Q: A tyrosine sits among valines, leucines and methionines on the strands of this target, an antibiotic biosynthesis monooxygenase from Erwiniaceae.

The target sequence: MSDKSIMVVATFAAATGKGNELYDVLNRCVAPSRLEEGNVHYDLYRSVENSDLFLFHETWKSADAIELHESQPHFQALLAGVKDLLAAPPVITKM

The starting minibinder, 79 residues long: EEEEEEEEFEKKAKEAVKQIAKFGKSLILQMMKNEYERYRKMFAEAAGNPEEFAEVKREYQRAKVLMKYMRKEYLKLLQ

Modelled complex:
Amino acid sequence: MSDKSIMVVATFAAATGKGNELYDVLNRCVAPSRLEEGNVHYDLYRSVENSDLFLFHETWKSADAIELHESQPHFQALLAGVKDLLAAPPVITKM
Amino acid sequence: EEEEEEEEFEKKAKEAVKQIAKFGKSLILQMMKNEYERYRKMFAEAAGNPEEFAEVKREYQRAKVLMKYMRKEYLKLLQ
Repeated sequence: MSDKSIMVVATFAAATGKGNELYDVLNRCVAPSRLEEGNVHYDLYRSVENSDLFLFHETWKSADAIELHESQPHFQALLAGVKDLLAAPPVITKM
Repeated sequence: EEEEEEEEFEKKAKEAVKQIAKFGKSLILQMMKNEYERYRKMFAEAAGNPEEFAEVKREYQRAKVLMKYMRKEYLKLLQ
């Protein structure tokens, strides 16, 4: 069993005119994710230079913690909510 | 085995920084500031508990790798 923490950087780009809607969808996921036992931190950033660009920086205690996170209602709501708001597929790096 | 994991992490960190750089220098600076403050708090909370302190130190070493590449990109954007 791996007990090594996993760091995640996930970037999202809003379609034209959808920046604030995207913010709302992404932001709803923050508090519930921080309440997950396996979460070390869960931070949402919005670019000042281009307010359509968003980034999550997260650390999870284990791969199992990420699996559990990805099964949660708040994660599933994020996936459904971003579907029509993005200019491009999200770019996700897990390390 | 640990060297292989560290090399894979560094490879992924470089990839992540390329994405982060698209967001501009303000976000990079905010991320580095937040990471610094978070680890300061984590080390303070772990003071007096050697096992917790060692765990925070290991996580910090990985975070330093990411911050190294973020700092390099930040400096390029200041030119």

How do the two meet?

A: The binder lays three helices across those strands and the neighbouring loops, with its second helix over that tyrosine, the target's Y45. All structures and binding outcomes here are computed predictions, not measurements.

Q: Do the swaps Q19M, F23P, G24L and E35Q make a better or a worse binder?

A: A far worse one, by prediction. The binder's F23 nestles among the target's T11, S47, L53, F54 and L55, with a backbone hydrogen bond to S47. Proline, which lacks an amide hydrogen, keeps only the L53 contact. That is a likely cause, though the other swaps may contribute.

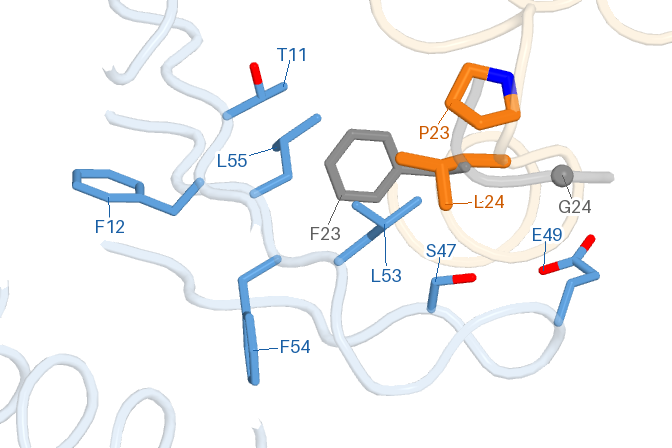
F23P and G24L near the target's S47, L53 and L55, with old side chains gray, new ones orange and target residues blue. In every panel, a dashed line is a polar contact in that particular model; the discussion ignores those that don't recur across predictions.

Q: How does binding shift with F9N, Q19A, R38N and L66Y?

A: Predicted binding drops sharply. The binder's Y66 adds a hydrogen bond to the target's H57, but N9 gives up the target's M7 and M95, A19 leaves V91, and N38 leaves H41. Losing aromatic cover over the methionines may be especially costly.

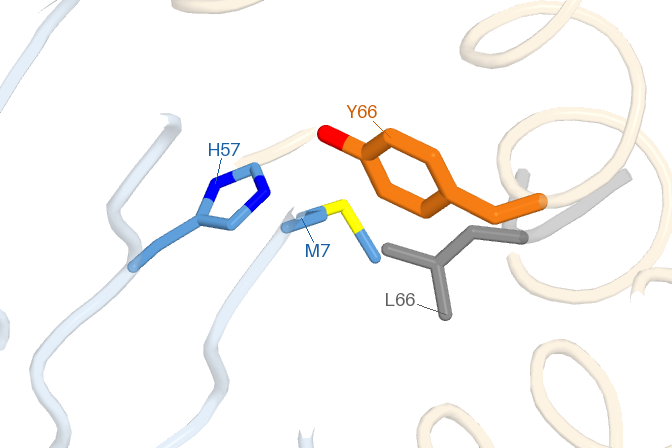
L66Y beside the target's M7 and H57.

Q: Does E5A bind more strongly than the best design so far?

A: No, predicted binding matches it. Alanine removes the salt bridge to the target's K4, which suggests that this charge pair on a loop contributes little.

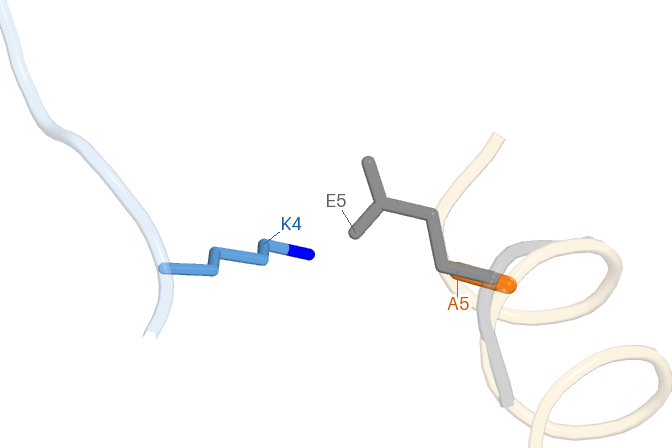
E5A beside the target's K4.

Q: Is the mutant with E5M, K12R, Q19L and R62K worth making for tighter binding?

A: Probably not; the prediction is about unchanged. The binder's M5 and L19 still meet the target's K4 and V91. R12 trades its T93 contact for a hydrogen bond to the target's K94 backbone, and K62 holds the target's S5 while releasing M95. These positions seem accommodating.

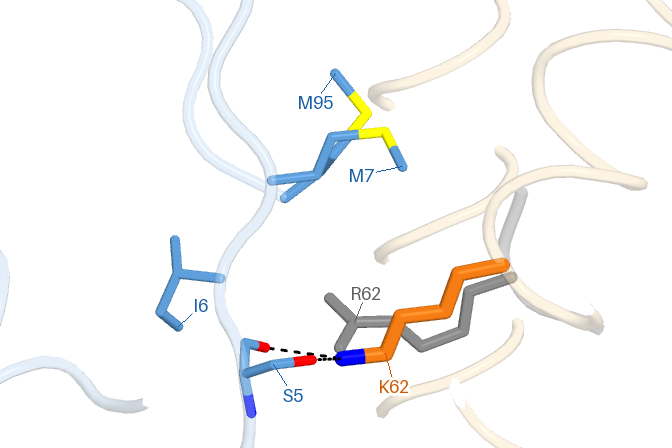
R62K with the target's S5, M7 and M95.

Q: Is the binder better or worse with F9L, K25R, M31F and R38K?

A: Much worse, as modelled. The binder's L9 no longer reaches the target's M7. Flexible M31 fits among the target's Y45, L55 and H57, whereas the rigid phenylalanine loses L55. A new salt bridge from K38 to the target's D43 apparently cannot compensate.

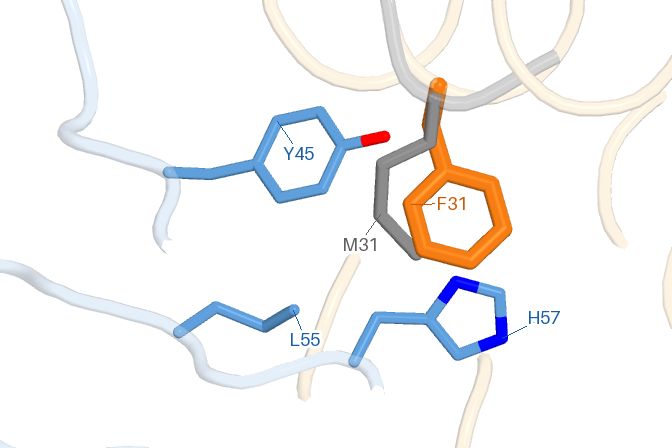
M31F among the target's Y45, L55 and H57.

Q: What happens to binding with F9M, A16I, G24V and L66M?

A: It is predicted to fall steeply, and the binder shifts position. Its small A16 lies against the target's V9 and T93, but I16 ends up at A87 and A88, while M9 has no lasting contact. Perhaps branched isoleucine cannot fit where the helix runs so close, though no swap is isolated.

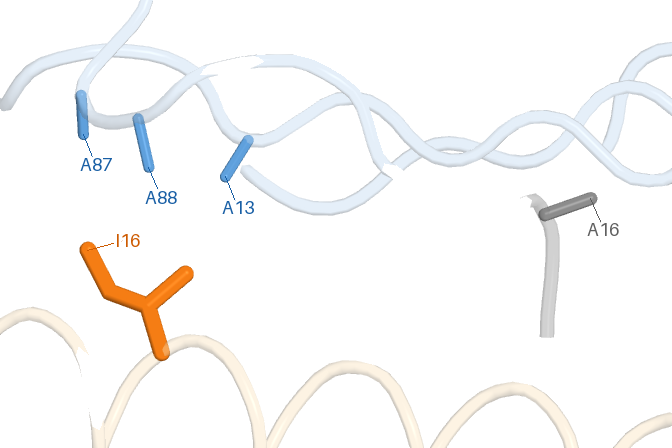
A16I near the target's A87 and A88, with the old binder laid onto the new pose.

Q: Does L27Y strengthen binding?

A: No, predicted binding weakens greatly. The binder's L27 rests on the target's Y45. Tyrosine keeps that contact and adds hydrogen bonds to the R46 and V48 backbone, but the binder's S26 loses its V48 contact and backbone bond to E49. The bulky ring probably displaces its neighbour from the target's loop.

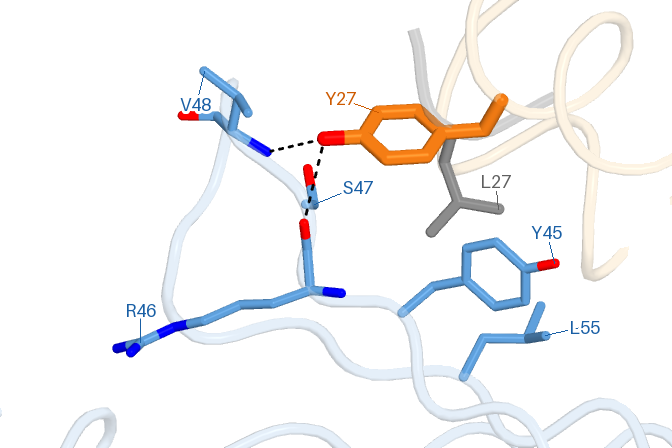
L27Y with the target's Y45, R46, S47 and V48.

Q: Would R62H be worth synthesizing?

A: Probably not, since computed binding stays level. Arginine hydrogen-bonds to the backbone of the target's S5 and M95, while the shorter histidine only brushes M7. Those bonds appear dispensable.

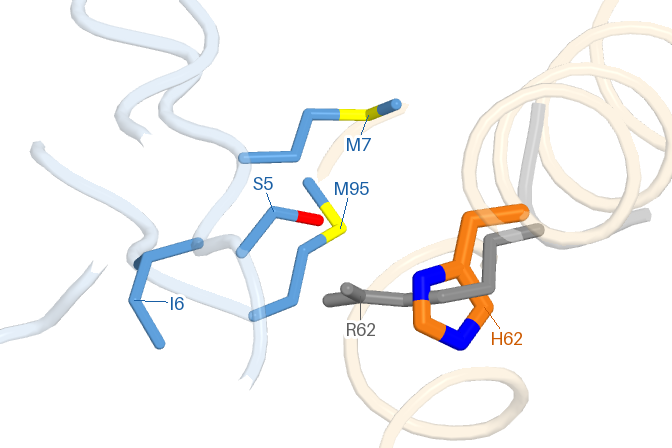
R62H near the target's S5, M7 and M95.

Q: Does F23L make a better or a worse binder?

A: A better one, by prediction. Leucine keeps the same target neighbours, T11, S47, L53, F54 and L55, and the backbone bond to S47. Elsewhere the binder's E35 loses its hydrogen bond to the target's H57. The contacts don't explain the gain, though leucine may simply fit more comfortably. This mutant becomes the best design so far.

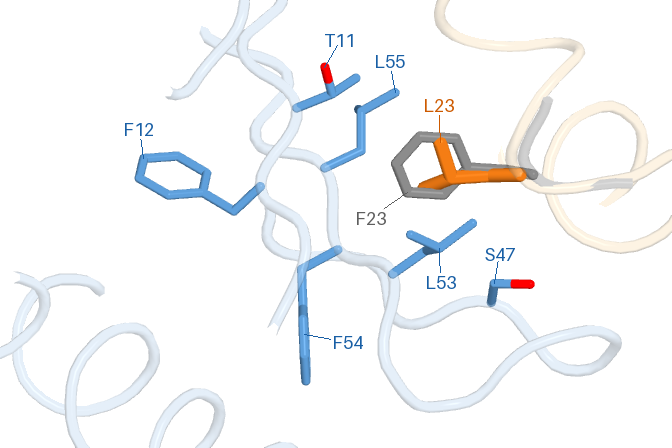
F23L among the target's T11, S47, L53, F54 and L55.

Q: With L23 in place, how does binding shift on adding E1F, F9H, E35Y and E59D?

A: It shifts downward in the prediction. The binder's Y35 touches the target's M7 and H57 and removes a negative charge near D43, but the more polar H9 loses M7. F1 makes no stable contact, and D59 keeps the bond to the target's S5. Position 9 is again a suspect.

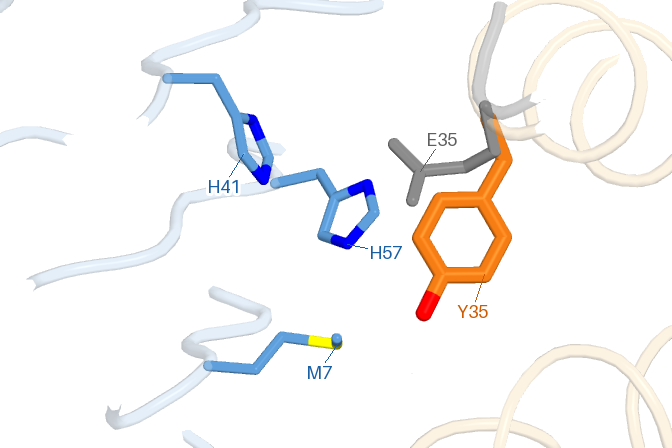
E35Y near the target's M7, H41 and H57.

Q: Do Q19E, K25P, N34D and R62H give stronger binding?

A: No, it is expected to stay about equal. The binder's E19 still meets the target's V91, P25 leans on E49, and D34 keeps the hydrogen bond to Y45 while nestling against it. H62 loses the arginine's backbone bonds, again at no evident cost.

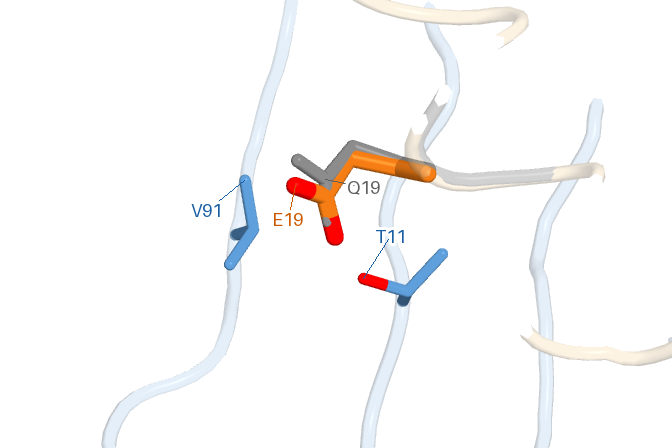
Q19E beside the target's T11 and V91.

Q: Is the mutant with L27V, N34D, E59M and L66F worth making?

A: Likely so, as predicted binding improves. The binder's L66 touches only the target's M7, whereas F66 spreads across M7, V9, H57 and M95. M59 exchanges a hydrogen bond to the target's S5 for contact with S5 and V40. V27 keeps the target's Y45 and trades L55 for S47, and D34 sits against Y45. Broader nonpolar cover may help, but no swap earns the credit alone. All four carry forward in the best design so far.

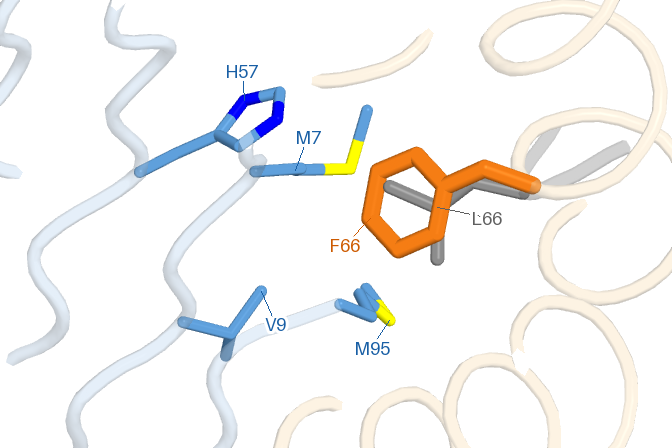
L66F with the target's M7, V9, H57 and M95.

Q: Is that design better or worse with Q19E, S26A, F53L and F66L?

A: Neither; it is predicted to stay comparable. The binder's L66 retreats to the target's M7, A26 loses the hydrogen bonds to E49, and E19 gains one to T11. Binder position 53 stays clear of the target. So F66 seems not to be essential, unless another swap offsets its loss.

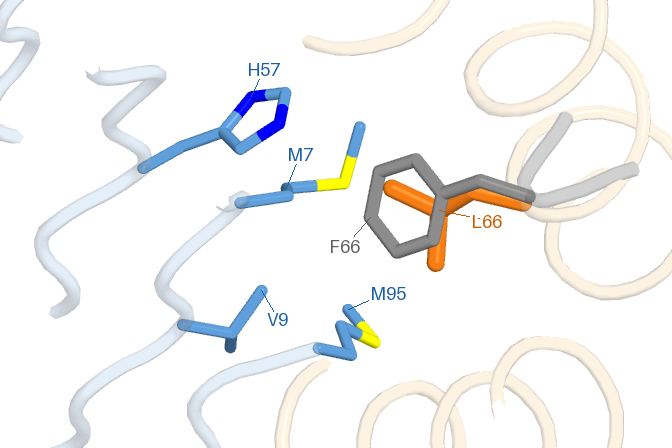
F66L with the target's M7, V9, H57 and M95.

Q: Which way does binding move with A16H, G24Y, V27T and Q30I?

A: Downward, as modelled. The binder's Y24 reaches the target's T11, S47 and L53 to L55, the patch L23 occupies in the best design so far, and H16 hydrogen-bonds to T93. T27 and I30 stay on the target's Y45. Yet the binder's K12, Q19 and I20 lose the target's T93, V91 and V9 respectively, suggesting that the added bulk unseats the first helix.

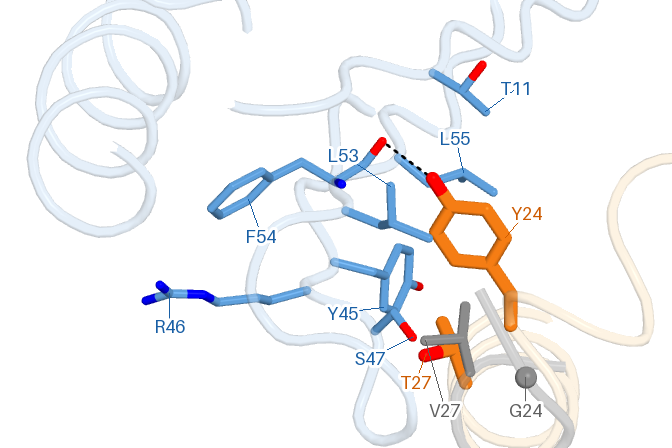
G24Y and V27T near the target's Y45, S47, L53 and L55.

Q: Does S26I bring stronger binding?

A: No, the prediction is much the same. Isoleucine lies against the target's V48 and E49 without serine's hydrogen bonds to E49. Nonpolar contact may stand in for them, or they may matter little.

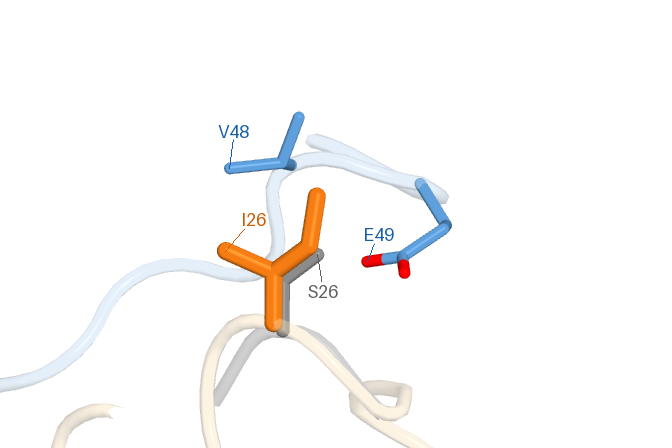
S26I beside the target's V48 and E49.

Q: Is K25P by itself worth synthesizing?

A: Probably not; expected binding holds steady. Lysine only grazes the target's E49, and proline settles against it. Proline is often tolerated at the start of a helix, which is where this one sits.

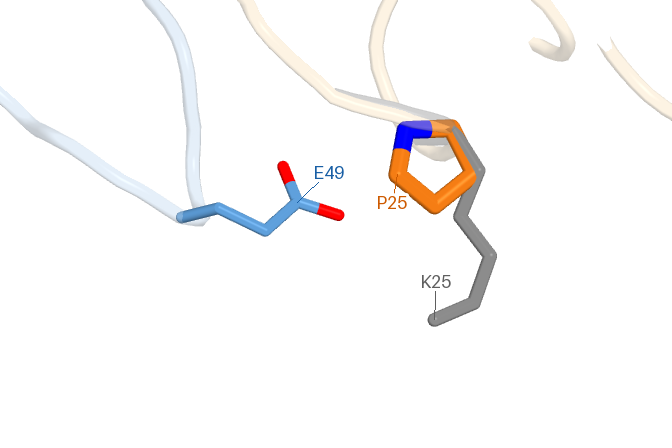
K25P beside the target's E49.

Q: Does K22R make the binder better or worse?

A: Neither, by prediction. Lysine skims the target's L53, and arginine skims T11 and L53. The charge is preserved, and neither side chain engages closely.

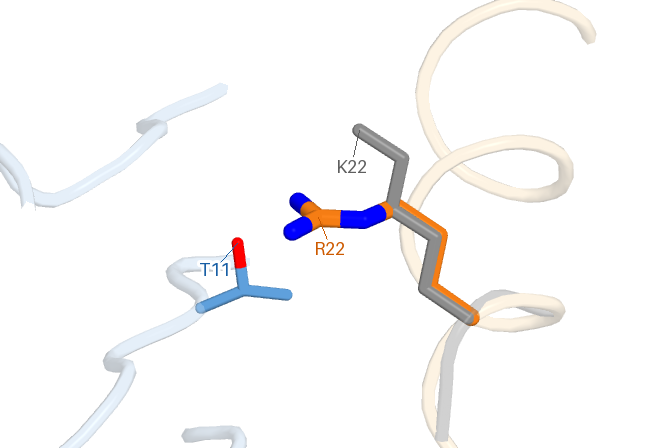
K22R near the target's T11.

Q: How does binding shift with R38L?

A: It doesn't shift appreciably in the prediction. Leucine stays against the target's H41 but forfeits the hydrogen bond to it and the salt bridge to D43. Those polar links seem to add little, perhaps because water competes for them.

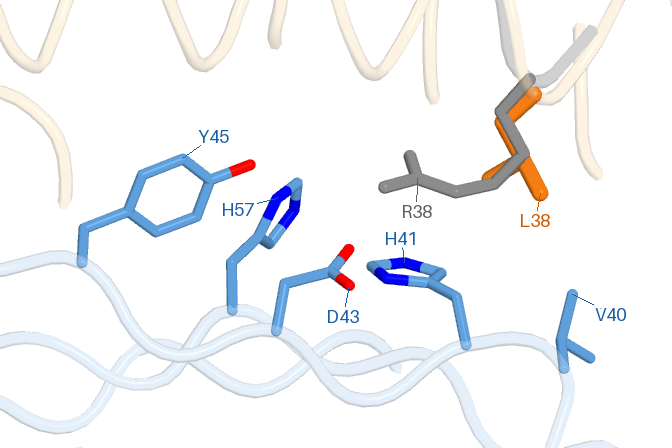
R38L near the target's V40, H41 and D43.

Q: Which design comes out best overall?

A: The one carrying F23L, L27V, N34D, E59M and L66F. It is predicted to bind better than the start, and its interface is modelled with confidence.

Its sequence: EEEEEEEEFEKKAKEAVKQIAKLGKSVILQMMKDEYERYRKMFAEAAGNPEEFAEVKRMYQRAKVFMKYMRKEYLKLLQ

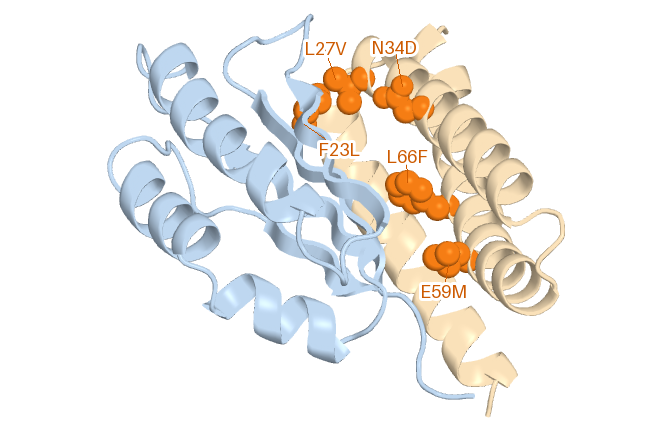
The whole final complex, with the target pale blue, the binder pale orange and side chains that differ from the start as orange spheres.

Q: What does this target want from a binder?

A: The predictions favor well-fitted nonpolar side chains across its strands. On the binder's first helix, that means F9 over the target's M7 and M95, a small A16 against V9 and T93, I20 on V9 and L55, and leucine at 23 beside L53 to L55, with its backbone bonded to S47. Every mutant that alters the binder's F9, A16 or G24 fares worse, though always alongside other swaps.

On the second helix, they favor a modest aliphatic residue at 27 and flexible M31 against the target's Y45, with aspartate or asparagine at 34 to hydrogen-bond to it. On the third, M59 near the target's V40 and F66 over M7, V9, H57 and M95 belong to an improved combination, although leucine at 66 also appears workable.

The binder's polar contacts at 5, 26, 38 and 62 look replaceable. The predictions argue against tyrosine at 27 and, less directly, against proline at 23 and bulk at 16 or 24. Extra hydrogen bonds do not appear to repay a disturbed fit.